Client: The target is a tail assembly chaperone, with this sequence: MASFNVNAARAQRLEALGRGWSFELDGDTFELPTELSRTTAKALRRLDDDDVDGLLKLLLGAEQFARFEKHDVTMQDIGAILNAYGKETGLGLGEG

My starting design is an antibody Fv: VH: QVQLVQSGAEVKKPGASVKVSCKASGYTSILYRINWVRQAPGQGLEWMGDIFFFVGITQYDKKFQGRVTMTRDTSISTAYMELSRLRSDDTAVYYCAREGFLLGLPDNILVWGQGTTVTVSS VL: DIQMTQSPSFLSASVGDRVTITCRASQGISKSLAWYQQKPEKAPKRLIRAASNLDSGVPSRFSGSGSGTEFTLTISSLQPEDFATYYCQQDLGFTWTFGQGTKLEIK

Predicted starting complex, target first:
């Protein structure tokens, strides 16, 4: 009799994908998740599609977002970050 | 509700260029990607590339690199695909397709344009 | 470059039949796979994304499964409106690669 081990499967995904996806901005380092909690996923579904700040706040978390806001970033910078993040992590993929 | 309306059919000679437009109507945002897909008569679907509408970042399939340019105009919610140095085997229906940025969510909606027939003949 | 290979290329079946279409990726794509239905002179319609998630409004007789390199679309009880061409499509890294298609003909 065999059971599926959620923690072992999680560890295998994290080893393959890493814990987070990092970017640097003005010498500061930020991390975005490589997988989403159910709570975060639910909050993301409630955002307006063009709520860029809301999206970043949910992905970075309150502490990192507060640090991020201290930098003078352009919408082009944010777009480049989001594009690279989506492309490199495949957020929402089935298999890790 | 989003709809994508593409420009009308085109007839071109070999060596010319064609520019197809894809206008979003209804409630829209800028956090989405527009994919371009073509289908030659009797053939399968062929992805050409996409544009991240928010900031205009593009990626192109290798087959079209150097011949295709994708742009957008946020003020009129319109994406463009231009294909240069046309050949007879570029005759196809060209589609645009919109997908939201949040790809992993179960309710991410994909919308297709009606298609634009481009005929390349001498 | 990721290649997507579908089988069979053609399938003939009767109303009420269970049909299965398979798709193989040349390298692992996790669950980054969608299935499309296309009727003549129409834009494709996505049925399934992320290997197994039905799009809104898609009948429950359609189901998808698989992960990695092997994927399956199943129609549990074929209906007259299901004759069409079906494509698998990988979308890893925001790139799209379509399989060559499977034409489903109703006897």
């Amino acid at each position: 009799m065999a059971s599926f081990n959620v923690n072992a499967a999680r560890a295998q995904r994290l080893e393959a994908l890493g814990r987070g996806w990092s970017f640097e901005l003005d010498g500061d380092t930020f991390e975005l998740p490589t997988e989403l909690s159910r709570t975060t996923a639910k909050a993301l579904r409630r955002l307006d599609d063009d709520d860029v700040d809301g999206l970043l706040k949910l992905l970075l978390g309150a502490e990192q977002f507060a640090r991020f806001e201290k930098h003078d970033v352009t919408m082009q910078d944010i777009g480049a970050i989001l594009n690279a993040y989506g492309k490199e992590t495949g957020l929402g993929l089935g298999e890790g | 509700q989003v709809q994508l309306v593409q420009s009308g059919a085109e007839v071109k000679k070999p060596g010319a260029s064609v520019k197809v437009s894809c206008k979003a109507s209804g409630y829209t945002s800028i956090l989405y990607r527009i994919n371009w897909v073509r289908q030659a008569p009797g053939q399968g679907l062929e992805w050409m590339g996409d544009i991240f509408f928010f900031v205009g970042i593009t990626q192109y399939d290798k087959k079209f690199q150097g011949r295709v340019t994708m742009t957008r105009d946020t003020s009129i919610s319109t994406a463009y695909m231009e294909l240069s140095r046309l050949r007879s085997d570029d005759t196809a229906v060209y589609y645009c397709a919109r997908e939201g940025f949040l790809l992993g969510l179960p309710d991410n909606i994909l919308v297709w344009g009606q298609g634009t027939t481009v005929t390349v003949s001498s | 470059d990721i290649q997507m290979t579908q089988s069979p290329s053609f399938l003939s079946a009767s109303v009420g039949d269970r049909v299965t279409i398979t798709c193989r990726a040349s390298q692992g794509i996790s669950k980054s796979l969608a299935w499309y239905q296309q009727k003549p002179e129409k834009a494709p319609k996505r049925l399934i994304r992320a290997a197994s998630n039905l799009d809104s409004g898609v009948p429950s007789r359609f189901s998808g499964s698989g992960s990695g390199t092997e994927f399956t679309l199943t129609i549990s009880s074929l209906q007259p409106e299901d004759f069409a061409t079906y494509y698998c499509q990988q979308d890893l890294g925001f790139t799209w690669t379509f399989g060559q298609g499977t034409k489903l003909e109703i006897k």

How does it sit on the target?

Consultant: All structures and binding effects here are computational predictions, not measurements. I number each chain sequentially and mark antibody residues VH or VL; unmarked residues are the target's.

CDR-H2 lies along a target helix. VH Phe52, VH Phe54 and VH Val55 gather around Gly79, with VH Ile57 against Ala80 and Asn83. VH Arg33 hydrogen bonds to Asn83 and VH Gln59 to Lys87, while VL Phe94 covers Gly86 and Lys87. CDR-H3 reaches Leu44, Leu55 and Leu82, and CDR-H1 meets an acidic loop at Asp49 and Asp50.

Client: Does VH S29G compromise predicted binding relative to the start?

Consultant: No, it's an improvement, and it is carried forward. Serine rests against Asp49 and Asp50, whereas glycine only grazes Asp49. However, VH Ile30 now meets Asp50, VH Pro106 replaces VH Asp107 against Arg45, and VH Leu103 forms a backbone hydrogen bond with Gly92. The benefit may come from this resettling.

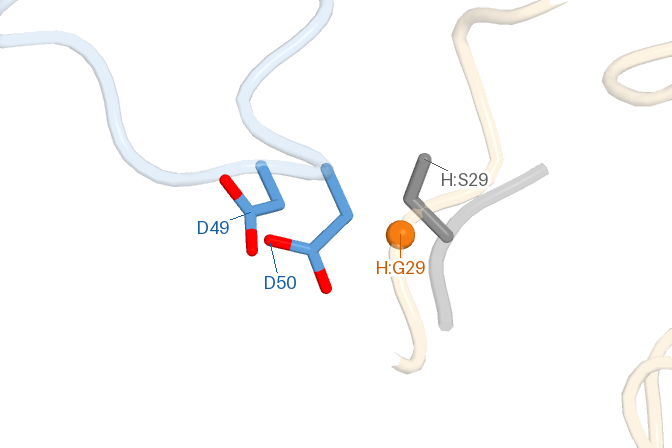
VH S29G beside Asp49 and Asp50, with the old side chain gray, the new one orange and target residues blue. These views use one predicted model apiece and draw its polar contacts as dashes; only those that persist from model to model count as bonds in the text.

Client: Would VL S30G tighten or loosen the modelled grip?

Consultant: Neither, likely, so serine stays. It only brushes Glu95, and glycine makes no lasting contact. VH Leu103 and VL Phe94 lose interactions with Gly92 at no evident cost.

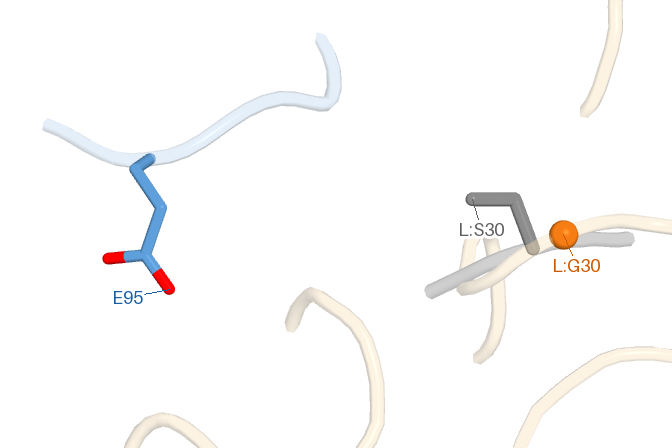
VL S30G near the target's Glu95.

Client: Is VL G93R expected to increase affinity?

Consultant: Yes, an increase is expected, and arginine is kept. Glycine hardly reaches Lys87, while arginine lies against it. Two positive charges so close would normally repel, so I infer that the added packing outweighs that cost.

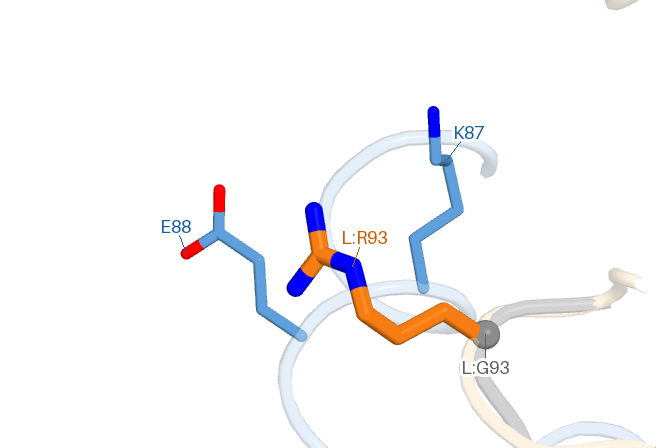
VL G93R with the target's Lys87 and Glu88.

Client: Does VH F52S compromise binding relative to the best design so far?

Consultant: Yes, severely, according to the prediction. Phenylalanine covers Gly79, Leu82 and Asn83, and with serine the antibody cannot be placed reliably. A glycine leaves a helix surface open to a flat ring, and a small polar side chain probably cannot fill that space.

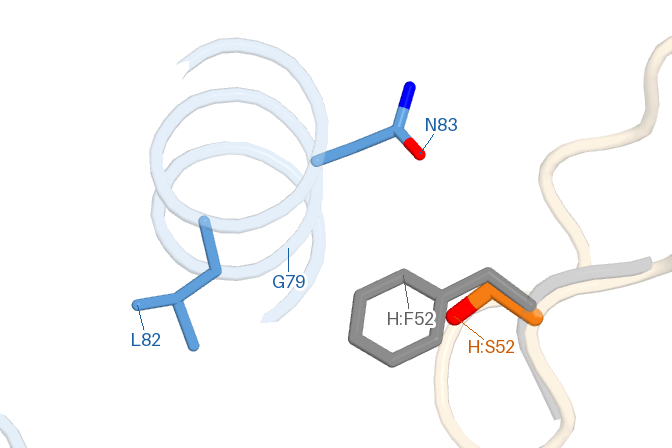
VH F52S laid onto the earlier pose, with the target's Gly79, Leu82 and Asn83.

Client: Would VH G29K tighten or loosen the grip?

Consultant: Neither is predicted, so glycine stays. Lysine makes fuller contact with Asp49, but no salt bridge appears despite the opposite charges. Elsewhere, VH Leu105 gains contact with Arg45 while VL Arg93 loses its packing against Lys87.

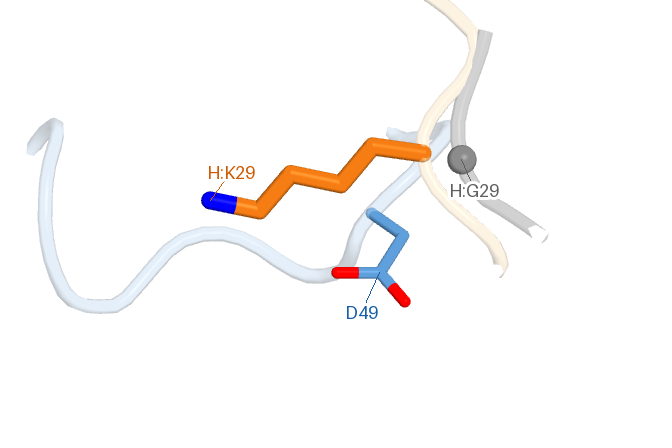
VH G29K beside the target's Asp49.

Client: Are VH L31P and VH F54L together expected to increase affinity?

Consultant: No; a large decrease is expected, with no dependable pose. VH Leu31 lightly touches Asp49, Val52, Leu55 and Leu82, while VH Phe54 sits against Val52, Met75, Ile78 and Gly79. Proline may distort CDR-H1, and leucine may underfill that hydrophobic patch, but I cannot separate their effects.

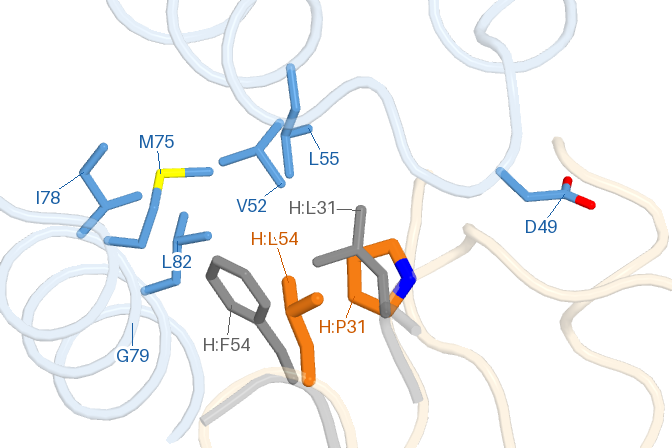
VH L31P and VH F54L laid onto the earlier pose, with target residues including Asp49, Val52, Met75 and Gly79.

Client: Does VL R93Y compromise predicted binding?

Consultant: Yes, greatly. Tyrosine still lies against Lys87 and removes the like-charge pairing, but the pose shifts and VH Pro106 leaves Arg45. The local contacts don't explain so large a loss, though they suggest that merely touching Lys87 is not enough.

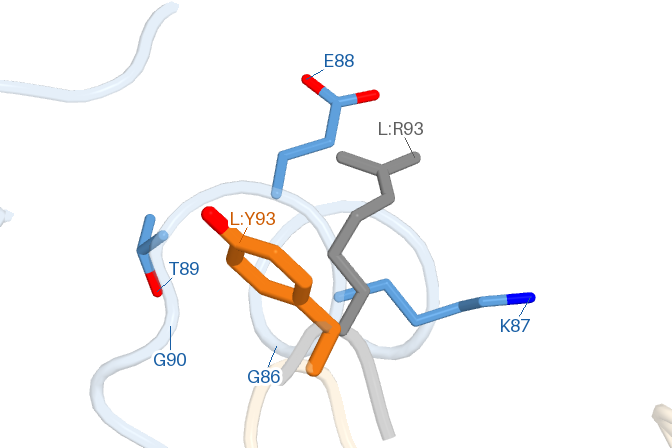
VL R93Y beside the target stretch from Gly86 to Gly90.

Client: Would VH L103K tighten or loosen the computed grip?

Consultant: Likely neither, and leucine remains. It skims Leu91, Gly92 and Glu95, while lysine skims only Leu91. The pose moves, VH Leu102 trades Leu44 for Tyr85, and contacts with Arg45 and Gyr92's neighbourhood loosen. A side chain so lightly engaged seems to have some freedom.

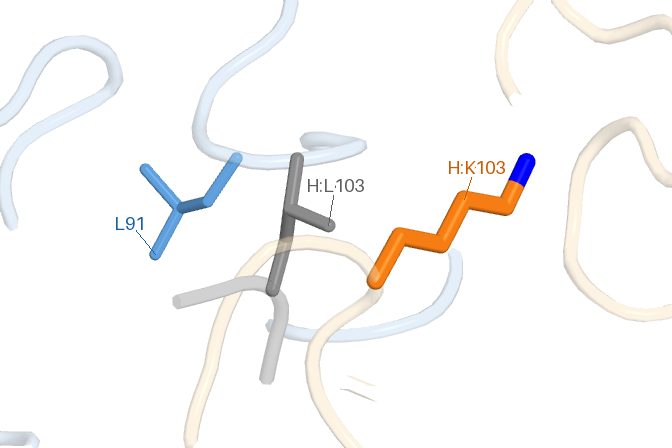
VH L103K near the target's Leu91, with the old binder laid onto the new pose.

Client: Is VH F52T expected to increase affinity?

Consultant: No; a steep decrease is expected. The ring's contacts with Gly79, Leu82 and Asn83 give way to an uncertain placement. Threonine has a methyl group more than serine, but presumably still offers too little flat surface.

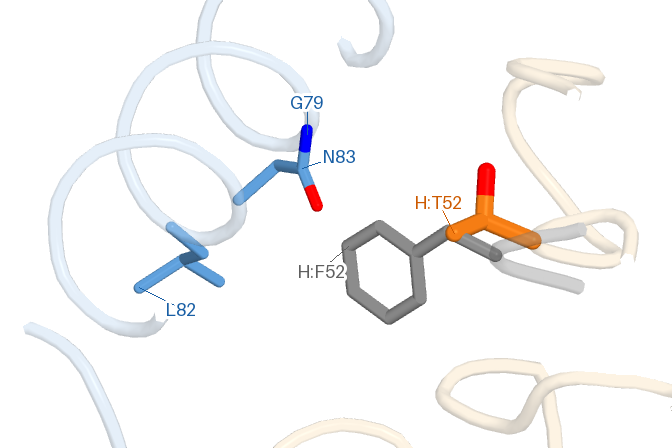
VH F52T with the target's Gly79, Leu82 and Asn83.

Client: Do VH I30T and VH P106I together compromise binding?

Consultant: No, they are a predicted improvement, and both are carried forward. Where VH Ile30 simply rests on Asp50, threonine hydrogen bonds to it through both side chain and backbone. VH Ile106 only brushes Leu44, Arg45 and Leu55, whereas proline sits against Arg45.

The pose shifts, adding backbone hydrogen bonds from VH Gly29 to Asp49 and from VH Leu31 to Asp50. VH Leu105 reaches Leu36, although some packing on Leu44, Ile78 and Leu82 is lost. The new bonds plausibly suit the acidic loop, whose carboxylates are good acceptors, but neither mutation can take the credit alone.

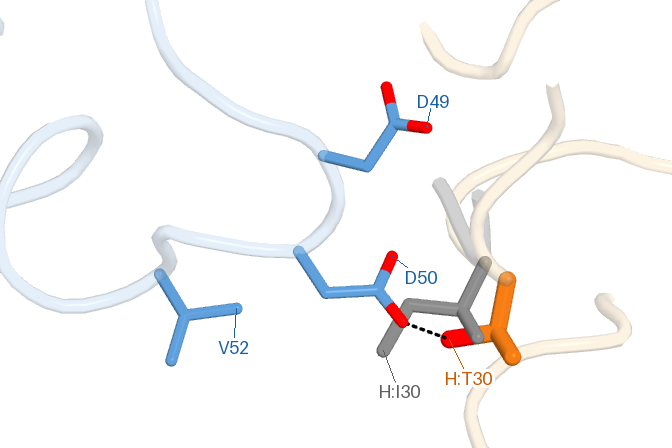
VH I30T with the target's Asp49, Asp50 and Val52.

Client: Would VH L102Q tighten or loosen the grip?

Consultant: Loosen it, by prediction. Leucine has glancing contacts with Tyr85, Gly86, Leu91 and Gly92; glutamine has them with Leu91, Gly92 and Leu93. VH Gly29 also loses its bond to Asp49. An amide may suit these largely nonpolar surroundings poorly, though such faint contacts are thin evidence.

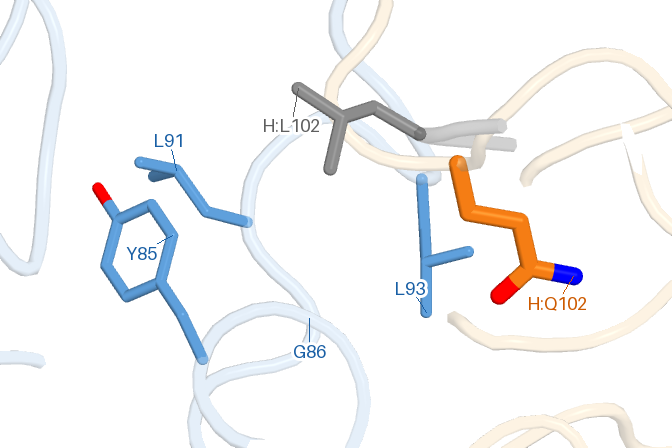
VH L102Q among the target's Tyr85, Gly86, Leu91 and Leu93.

Client: Is VH V55T with VL F94D expected to raise affinity?

Consultant: No; a large drop is expected, and no trustworthy pose emerges. Valine lies on Gln76 and Gly79, and phenylalanine on Gly86 and Lys87. Both mutations make a nonpolar contact polar, and either could be responsible. Any attraction between aspartate and Lys87 is apparently insufficient.

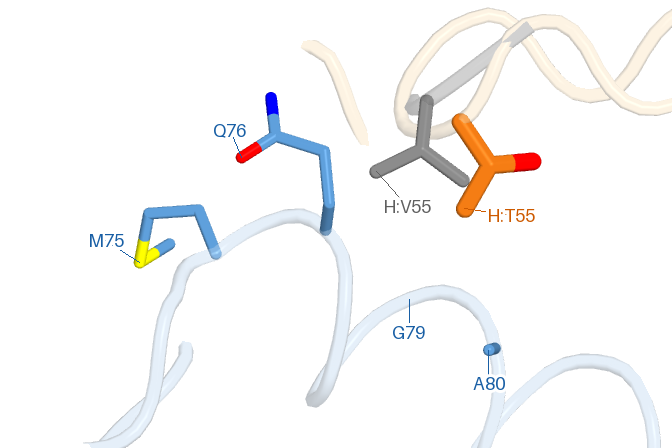
VH V55T with the target's Met75, Gln76, Gly79 and Ala80.

Client: Does VH G29F compromise modelled binding?

Consultant: Yes, badly. The ring lies against Asp49 and Asp50, but the backbone hydrogen bonds from VH positions 29 and 31 disappear, as does the contact of VH Tyr27 with Asp49. VH Phe52 regains Leu82 without rescuing the design. A bulky ring probably disrupts the close polar fit to this loop.

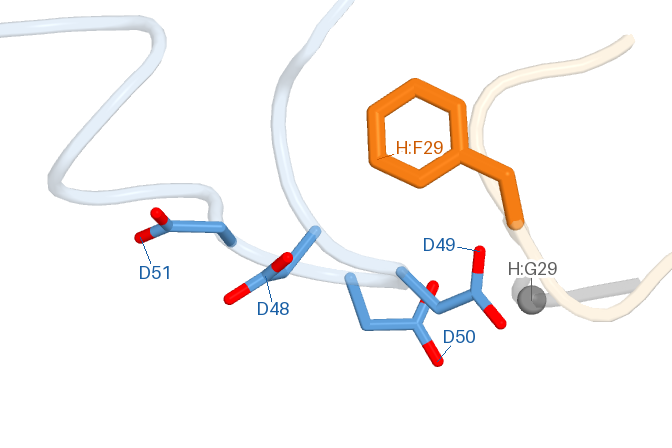
VH G29F beside the target's Asp48, Asp49, Asp50 and Asp51.

Client: Would VH I57T with VL F94L tighten or loosen the grip?

Consultant: The prediction is a much looser grip. Isoleucine covers Ala80 and Asn83, while threonine scarcely reaches Asn83. Leucine keeps the phenylalanine's contacts with Gly86 and Lys87, and elsewhere VH Leu105 leaves Leu44. Thinner packing along the helix is a plausible cause, but either mutation may contribute.

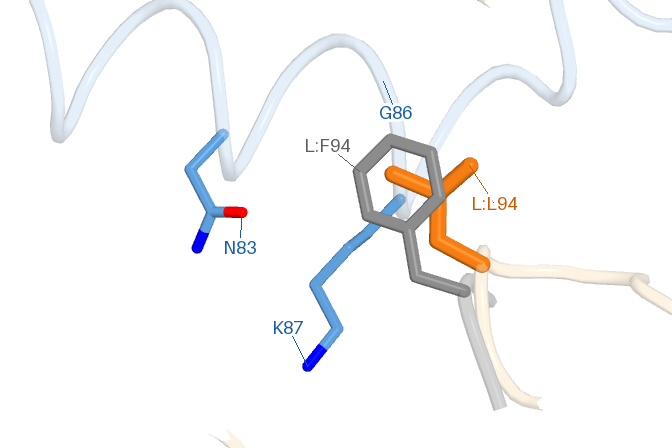
VL F94L with the target's Asn83, Gly86 and Lys87.

Client: Is VH F52M expected to increase affinity?

Consultant: No; a large decrease is expected. With the ring gone from Gly79 and Asn83, the binding arrangement is again uncertain. Methionine is sizeable and hydrophobic, yet fares like serine and threonine, which suggests that the rigid aromatic shape matters.

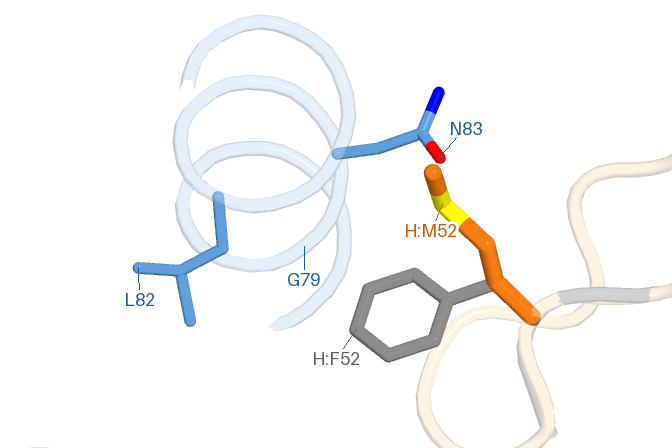
VH F52M laid onto the earlier pose, with the target's Gly79, Leu82 and Asn83.

Client: Do VH L105D and VL A50T compromise predicted binding?

Consultant: Yes, they do. VH Leu105 nestles among Leu36, Leu44 and Leu91 and makes a backbone hydrogen bond to Arg45, whereas aspartate holds no stable contact. VL Thr50 keeps alanine's contact with Gly94 and adds Glu95. VH Leu103 reaches Leu36, but VH Gly29 loses its bond to Asp49. I suspect the charge is unwelcome among the leucines, although the paired change leaves that unproven.

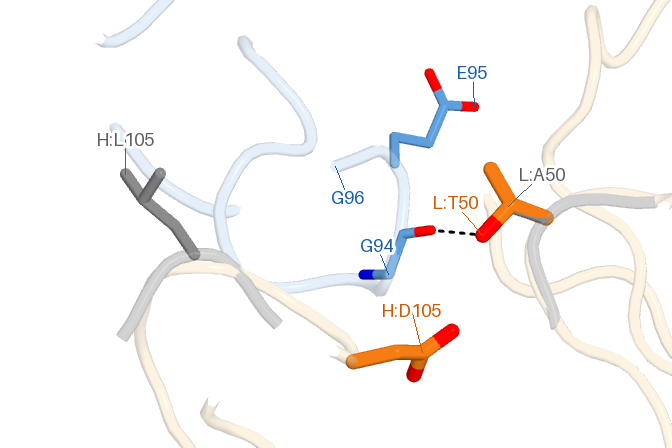
VH L105D and VL A50T with the target's Gly94, Glu95 and Gly96, the old binder laid onto the new pose.

Client: Would VH G29S tighten or loosen the modelled grip?

Consultant: Neither, likely, so glycine stays. Serine exchanges the backbone bond to Asp49 for packing there and a hydrogen bond to Asp50, while VH Tyr27 leaves Asp49. Glycine's advantage over serine in the starting design therefore seems to depend on the surrounding residues and pose.

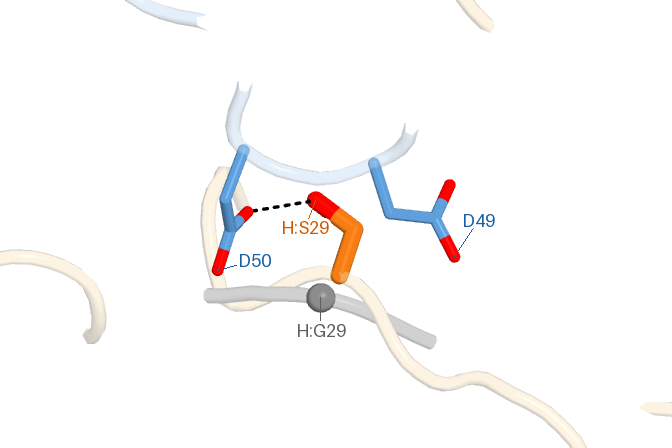
VH G29S beside the target's Asp49 and Asp50.

Client: Is VH T30K expected to increase affinity?

Consultant: No; a decrease is expected. Lysine keeps the backbone bond to Asp50 but loses the one from threonine's hydroxyl, and the backbone bonds of VH Gly29 and VH Leu31 go too. A short, well-placed donor appears more useful here than an opposite charge.

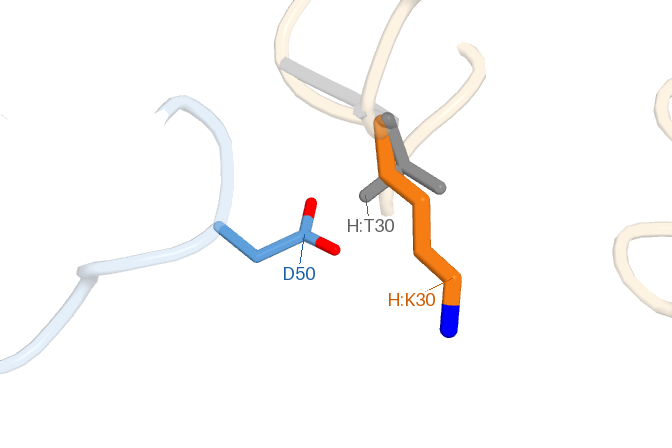
VH T30K beside the target's Asp50.

Client: Which design is best overall?

Consultant: The one combining VH S29G, VH I30T, VH P106I and VL G93R. It is predicted to bind far better than the start, with a confidently modelled interface. Its sequence is: VH: QVQLVQSGAEVKKPGASVKVSCKASGYTGTLYRINWVRQAPGQGLEWMGDIFFFVGITQYDKKFQGRVTMTRDTSISTAYMELSRLRSDDTAVYYCAREGFLLGLIDNILVWGQGTTVTVSS VL: DIQMTQSPSFLSASVGDRVTITCRASQGISKSLAWYQQKPEKAPKRLIRAASNLDSGVPSRFSGSGSGTEFTLTISSLQPEDFATYYCQQDLRFTWTFGQGTKLEIK

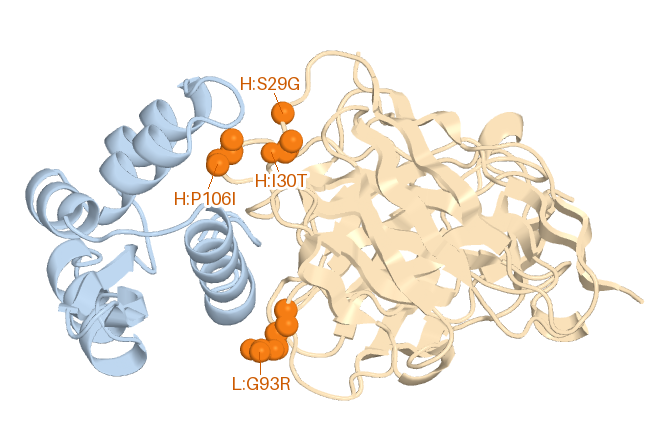
The whole final complex, with the target pale blue, the binder pale orange and side chains that differ from the start as orange spheres.

Client: What does this target want from a binder?

Consultant: The predictions favor aromatic and hydrophobic cover along the helix bearing Gly79 and Gly86. The clearest case is VH Phe52, where serine, threonine and methionine all fare far worse. VH Phe54, VH Val55, VH Ile57 and VL Phe94 extend that cover, and VH Leu105 meets a cluster of target leucines, though the evidence for these comes from paired mutations. VH Arg33 and VH Gln59 supply hydrogen bonds, but no design varies them.

At Asp49 and Asp50, the predictions favor hydrogen bonds from the CDR-H1 backbone and VH Thr30, with glycine or serine at VH 29; lysine is also tolerated there in the earlier pose. They prefer arginine to glycine or tyrosine at VL 93, despite nearby Lys87, and leucine to glutamine at VH 102. They argue against phenylalanine at VH 29, against making the hydrophobic contacts polar, and against choosing a side chain by charge alone.